# Side-chain substitutions in a minibinder against a DUF559 domain-containing protein

The target is a DUF559 domain-containing protein from Eggerthellaceae.

Target sequence: MGDDVYACSPAFAFTRSAVELDFAELVLLGYEITGSYRLDSNSEQGFFSAPPLVSHSALVSVSSQGNLLGANKAENALRFVSSGSASPMESALAMLLSMPKAKGGYGLPSPQLNAAVEVPKGDWRVAYGRQFRCDLLWPTASLCVEYDSDMFHTGSQKIAHDARRRNALSSLGFTVITATKSQVTSIPGLDQLAYQVAKGLGVRLRMERVNRKAQRALLDCAVGGSRSSRQASRISQ

Starting binder sequence: MVIFIFRLRSGRIVIYVSVKDDDGRLLAFVFVLSPSEFDEESLRKKIKEAEPDLDEDTIERVIKALLEKGIKNSNSIFFIEE

In silico complex, binder last:
Amino acid sequence: MGDDVYACSPAFAFTRSAVELDFAELVLLGYEITGSYRLDSNSEQGFFSAPPLVSHSALVSVSSQGNLLGANKAENALRFVSSGSASPMESALAMLLSMPKAKGGYGLPSPQLNAAVEVPKGDWRVAYGRQFRCDLLWPTASLCVEYDSDMFHTGSQKIAHDARRRNALSSLGFTVITATKSQVTSIPGLDQLAYQVAKGLGVRLRMERVNRKAQRALLDCAVGGSRSSRQASRISQ
Amino acid sequence: MVIFIFRLRSGRIVIYVSVKDDDGRLLAFVFVLSPSEFDEESLRKKIKEAEPDLDEDTIERVIKALLEKGIKNSNSIFFIEE
Repeated sequence: MGDDVYACSPAFAFTRSAVELDFAELVLLGYEITGSYRLDSNSEQGFFSAPPLVSHSALVSVSSQGNLLGANKAENALRFVSSGSASPMESALAMLLSMPKAKGGYGLPSPQLNAAVEVPKGDWRVAYGRQFRCDLLWPTASLCVEYDSDMFHTGSQKIAHDARRRNALSSLGFTVITATKSQVTSIPGLDQLAYQVAKGLGVRLRMERVNRKAQRALLDCAVGGSRSSRQASRISQ
Repeated sequence: MVIFIFRLRSGRIVIYVSVKDDDGRLLAFVFVLSPSEFDEESLRKKIKEAEPDLDEDTIERVIKALLEKGIKNSNSIFFIEE
């Protein structure tokens, strides 16, 4: 497995992409290639489930070779990539919450993504199962953030399912915060969400240090571009 | 030749190319497009900026592959092997 194999790998392509991408774009690419989804404008929800293209550890292994173009920036970007994201909005939320304030994030601890919470055997009947999946999980704080898209299913059936799920997690001692599309697509909504997460983590969040110019750019990068760019998409819901 | 196409949610398109030139030398380079720049004129400009010494035959092979196979694929991650 010589240099030719390396030159053809997704990890090498990621590292070389650091030469051309700004930092937020490179972090986003890291989420997308280590995530369990593919964007697809033809899909009803704009993405579909697929295996990760490459592991986070493979990206770190390649970028830690300091002689490659883009290696330093790629290695730094990977510090803000959490692997295993199941959707573009999980990736966007993780970026917005955890990236440094100077880069427009809230500087909060990185979550685990698409993570299973094991239910103790004594709680299986109450929990209606052996495990739950959280979109974003901070296990030491027993804190879960769930992204709730506004438009995928019939409202009553989804509301009932979500209530059962929230009740089960609460009975296990988890704090569950629901993030909606309208919250994550506006700065006031993001501030409210970030404050709720910080409170659940037991940390003080100093909003005055958030670079708002960088945050608007980060939001456009991670969630969606300008109105004209989004109007070209047929899958907006 | 191997090409990776990464379509970011932001709308930008990252093109990574690994190709052998007319001397048999393996080259790798990357460039970035907006969605409106996925056309022959823009691709040629970007390729020449990324690899100024690349021979015209190789440039044409890369452009042909991108226009024939890459432009029609809507997936966020796609690769071409020729």

All structures and binding outcomes described here are computed predictions, with no experimental measurement behind them.

## The strands and their contacts with the target helices

The first mutant changes binder Leu8 to Lys and Ile77 to Val, and is far inferior by the score to the starting design, which remains the template for further substitutions. On strand 1, Leu8 rests against target Glu25 and Leu29, whereas lysine reaches Leu21 and Glu25 without forming a salt bridge. On strand 4, the shorter valine keeps target Ile33 and Leu53 but loses Arg38. A charge near these leucines may be costly, although the pair does not separate the two effects.

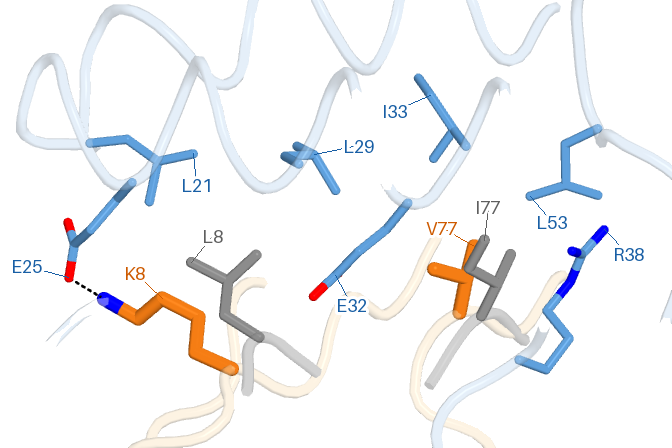
Leu8 to Lys and Ile77 to Val near target Leu21, Glu25, Leu29, Ile33, Arg38 and Leu53, with old side chains gray, new ones orange and target residues blue. Here and below, any dashes link polar atoms that lie close in one sampled model; the discussion ignores those that don't recur across predictions.

With Arg12 to His and Val14 to Trp, both on strand 2, predicted binding is much weaker. Histidine, shorter and mostly uncharged, loses the salt bridge to target Glu25. Tryptophan adds target Ala13 and Ser17 to valine's contact with Leu21, but binder Phe4 and Phe6 lose some packing. The missing charge, crowding by the large ring, or both could be responsible.

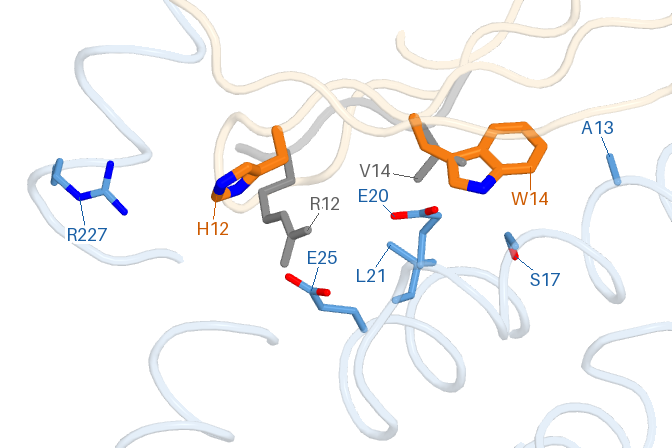
Arg12 to His and Val14 to Trp with target Ala13, Ser17, Leu21 and Glu25.

Combining Val30 to Ile with Asn75 to His is predicted to be harmless. Isoleucine on strand 3 adds target Arg16 to the contacts with Ser17 and Glu20, while histidine, in the loop before strand 4, touches target Asp40 as well as Phe48. Binder Ala28 loses its backbone hydrogen bond to target Arg16. There is no net gain, and the template stands.

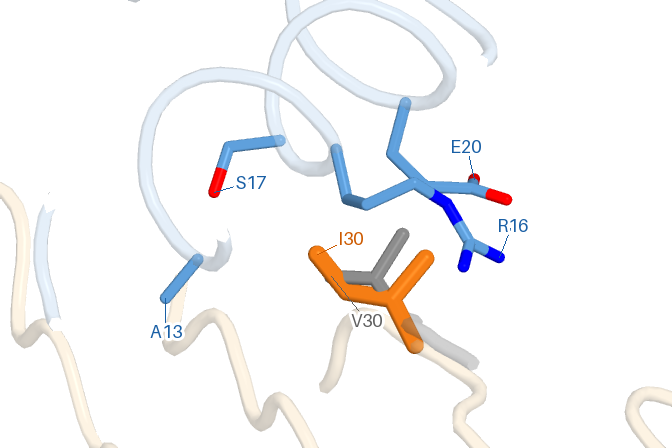
Val30 to Ile beside target Arg16, Ser17 and Glu20.

Phe4 to Ile and Arg7 to Phe, on strand 1, leave predicted binding about the same. The smaller isoleucine retains target Ser9 and Pro10 but gives up Cys8 and Ala13. Arg7 only grazes target Glu32 and Leu39, and phenylalanine finds no lasting partner. Neither substitution is kept.

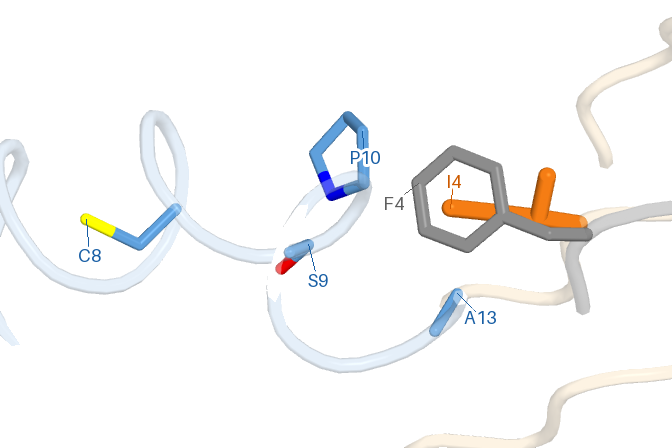
Phe4 to Ile against target Cys8, Ser9, Pro10 and Ala13.

Phe31 to Tyr with Ile77 to Val is likewise neutral by the score. Either ring at this strand 3 position merely brushes target Glu20, and valine loses steady contact with the target. Since Val77 is tolerated here, Lys8 is the likelier cause of the first mutant's decline.

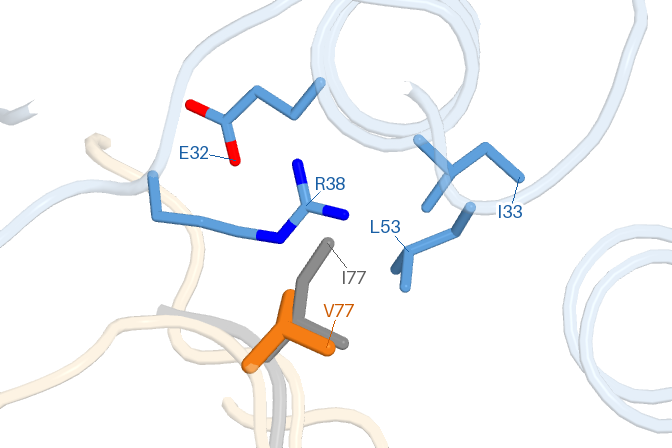
Ile77 to Val near target Ile33, Arg38 and Leu53.

The mutant carrying Tyr16 to Asp and Val32 to Ser is superior by the score and becomes the template. On strand 2, tyrosine packs against target Ala7, Phe12, Ala13 and Arg16 and hydrogen-bonds to the Ala7 backbone. Aspartate gives up most of this, but keeps Ala13 and forms a salt bridge with Arg16. On strand 3, serine adds side-chain and backbone hydrogen bonds to target Glu20, which valine only touches. Both new residues plausibly suit this charged patch, though their contributions cannot be separated.

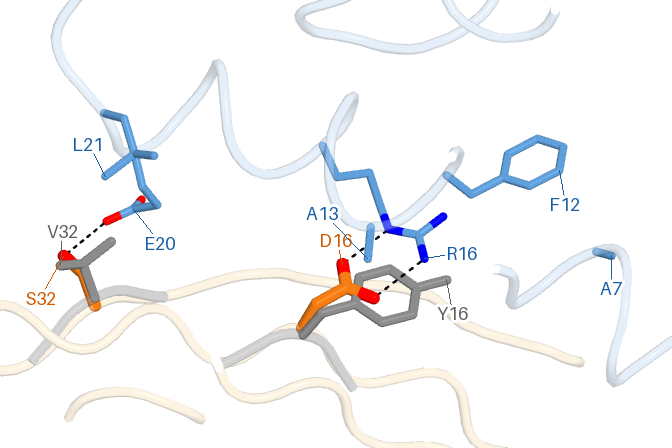
Tyr16 to Asp and Val32 to Ser with target Ala7, Phe12, Ala13, Arg16 and Glu20.

## The loops and the target segment around Leu39

Two loop substitutions, Arg9 to Gln and Ser76 to Asp, are together predicted to be harmful. Arginine lies along target Leu28, Leu39, Pro88, Ala222 and Val223 and bonds to the Ala222 backbone; glutamine makes only a hydrogen bond to the Gly224 backbone. Aspartate preserves the backbone pairing of position 76 with target Leu39 but loses serine's side-chain hydrogen bond to that backbone. Either loss could matter.

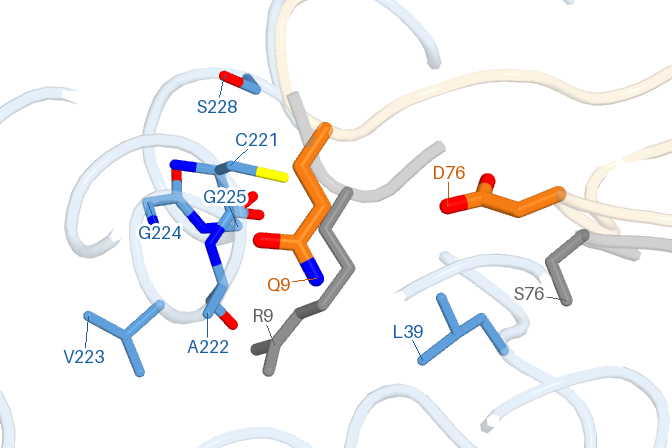
Arg9 to Gln and Ser76 to Asp with target Leu39, Ala222, Val223 and Gly224.

Ser76 to Glu alone also gives weaker predicted binding. Glutamate loses all of serine's contacts with target Leu39, and nearby binder Ser74 loses its hydrogen bond to target Asp40. Taken with the aspartate mutant, this suggests that a small hydroxyl-bearing side chain fits here better than an acid, which might also be repelled by Asp40.

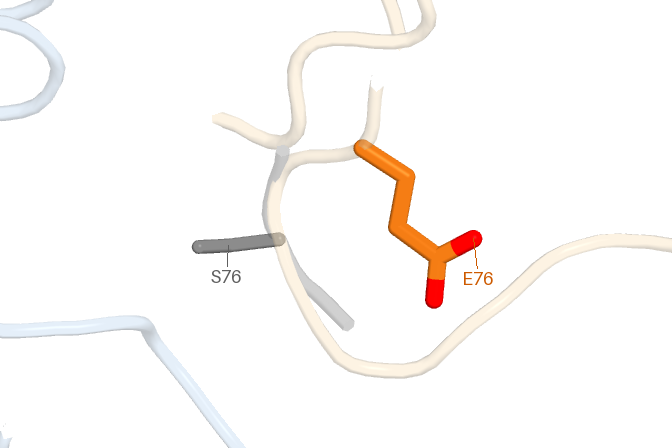
Ser76 to Glu, with the old binder laid onto the new pose and no target residue close enough to be drawn.

## The patch around target Pro10 and the interface margins

Phe4 to Trp is predicted to be helpful and is carried forward. The larger ring keeps target Pro10 and Ala13 and trades packing against Cys8 and Ser9 for Leu53. Binder Phe6 and Val14 also gain contact with target Ser17. As the only substitution, tryptophan accounts for the improvement, probably by covering this largely nonpolar patch more fully.

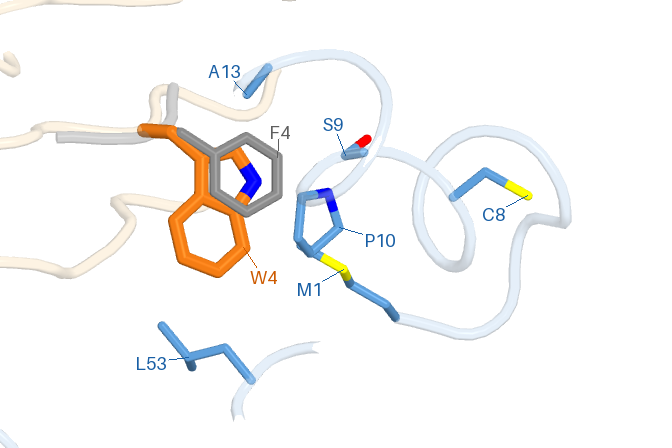
Phe4 to Trp among target Cys8, Ser9, Pro10, Ala13 and Leu53.

Ser10 to Gly makes no appreciable difference to the score and is not retained. In the loop after strand 1, serine only skims target Glu25, and glycine only skims Asp220 and Cys221, so there seems to be little to lose.

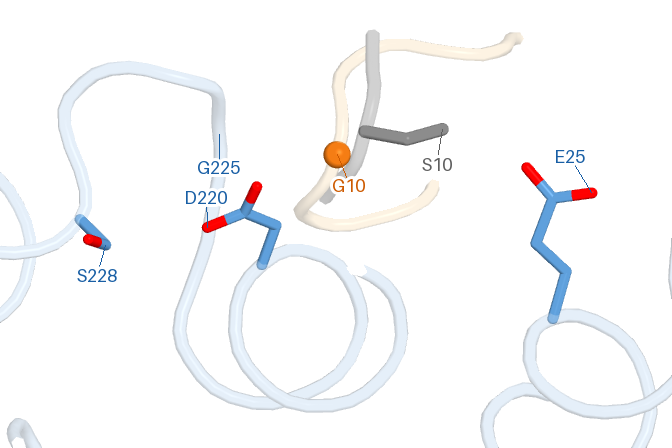
Ser10 to Gly near target Glu25 and Asp220.

Val30 to Thr is predicted to be harmless, and valine stays. Threonine maintains the contact with target Arg16 but loses Glu20. Its branched shape resembles that of valine and isoleucine, which may explain why all three are accepted.

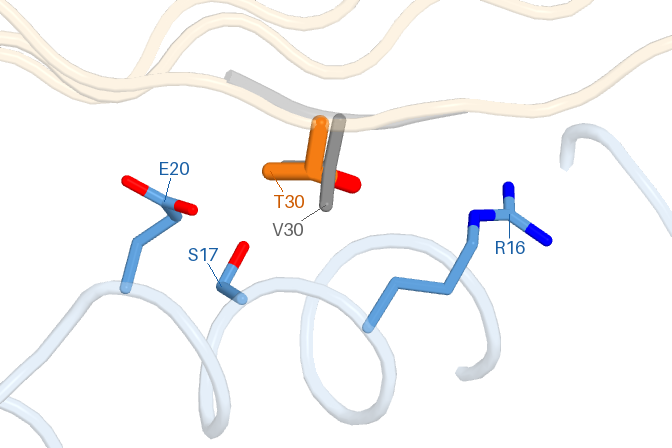
Val30 to Thr beside target Arg16, Ser17 and Glu20.

## Charged contacts and the packing around them

Predicted binding is stronger with Arg12 to Lys and Asn75 to Arg, and both enter the template. Lysine preserves the salt bridge to target Glu25 and adds a hydrogen bond to the Glu20 backbone. Arginine keeps asparagine's contact with target Phe48 and forms a salt bridge with Asp40. This charge pair, which His75 did not form, is a plausible source of the gain, although it is not tested alone.

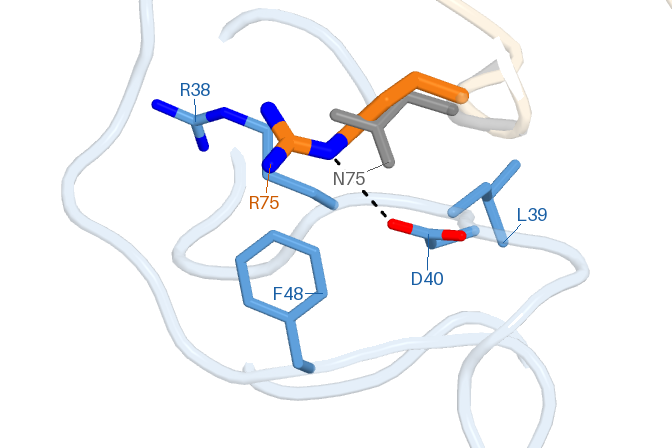
Asn75 to Arg with target Leu39, Asp40 and Phe48.

Ser18 to Arg, on strand 2, leaves the score essentially level and is set aside. Serine touches target Cys8 and hydrogen-bonds to Arg16, whereas arginine holds no steady contact. New packing of binder Trp4 and Phe79 against target Cys8 may compensate.

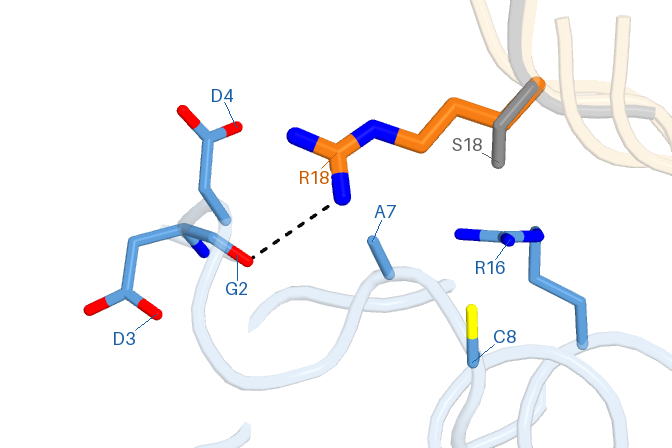
Ser18 to Arg near target Asp4, Cys8 and Arg16.

Phe6 to His with Lys12 to Arg is neither superior nor inferior by the score, so the template is unchanged. On strand 1, the more polar histidine keeps target Leu29 but loses Ala13 and Ser17. Arginine reproduces lysine's bonds to target Glu20 and Glu25. The two bases appear interchangeable, which indirectly supports a role for Arg75 in the earlier gain.

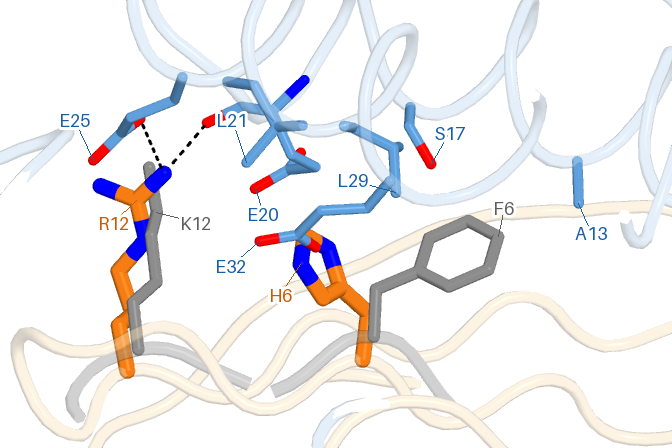
Phe6 to His and Lys12 to Arg with target Ala13, Ser17, Glu20, Glu25 and Leu29.

The mutant with Trp4 to Ile and Val30 to Lys is far inferior by the score, and its position on the target cannot be modelled reliably. In the template, Trp4 covers target Pro10 and Ala13 and bonds to the Cys8 backbone, while Val30 lies against Arg16 and Glu20. Isoleucine was tolerated earlier in place of Phe4, so losing the ring may not explain everything. Lysine could add repulsion from target Arg16, but no dependable contacts confirm this.

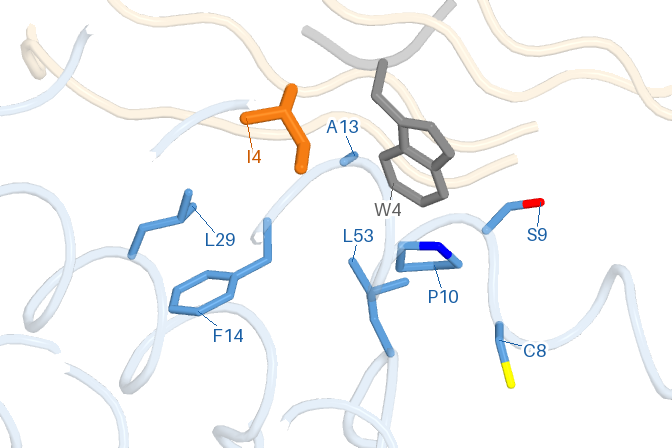
Trp4 to Ile with target Cys8, Pro10, Ala13 and Leu53.

Arg9 to Pro with Leu26 to Glu has little effect on predicted binding, and neither is adopted. Proline exchanges arginine's contacts with target Val223 and Gly224, including a hydrogen bond, for packing against Leu28 and Gly225. Arg9 thus seems replaceable, making Asp76 the likelier problem in the mutant that also carried Gln9. On strand 3, glutamate brings a negative charge close to target Asp4, which leucine touched; the contacts do not explain why this is tolerated.

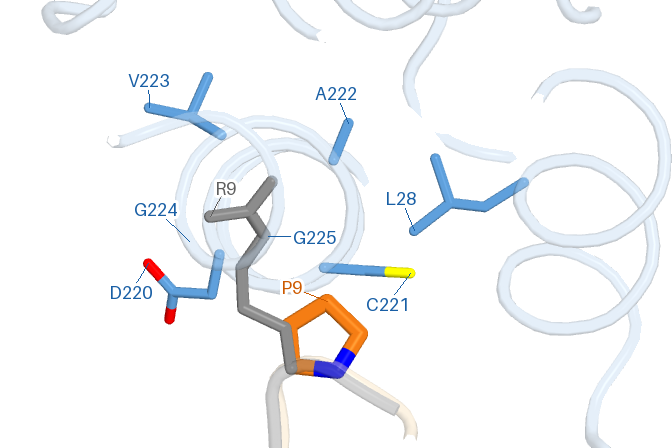
Arg9 to Pro near target Leu28, Val223, Gly224 and Gly225.

## What the target asks of a binder

The best design carries Phe4 to Trp, Arg12 to Lys, Tyr16 to Asp, Val32 to Ser and Asn75 to Arg. It is far superior to the starting design by the score, and its interface is predicted with confidence.

Final binder sequence: MVIWIFRLRSGKIVIDVSVKDDDGRLLAFVFSLSPSEFDEESLRKKIKEAEPDLDEDTIERVIKALLEKGIKNSRSIFFIEE

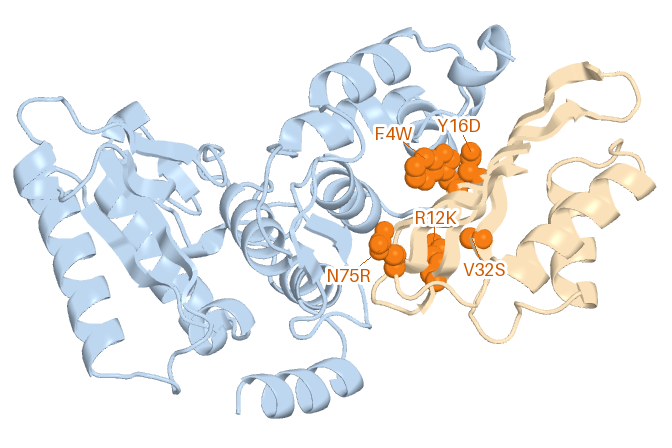
The final complex, with the target pale blue, the binder pale orange and side chains that differ from the start shown as orange spheres.

The predictions favor nonpolar packing on strand 1, with tryptophan at binder position 4 over target Pro10 and Ala13, and leucine at 8 against target Leu21 and Glu25. Around this they favor complementary polar groups: lysine or arginine at 12 for target Glu25, aspartate at 16 for Arg16, serine at 32 for Glu20, and arginine at 75 for Asp40. Serine at 76 suits the backbone of target Leu39, and a compact branched residue suffices at 30. Binder positions 9, 10 and 18 appear more permissive.

The predictions argue most directly against an acid at 76. Lysine at 8 or 30, histidine at 12, tryptophan at 14 and the replacement of Trp4 with isoleucine are also best avoided, although each of these is judged only as part of a pair.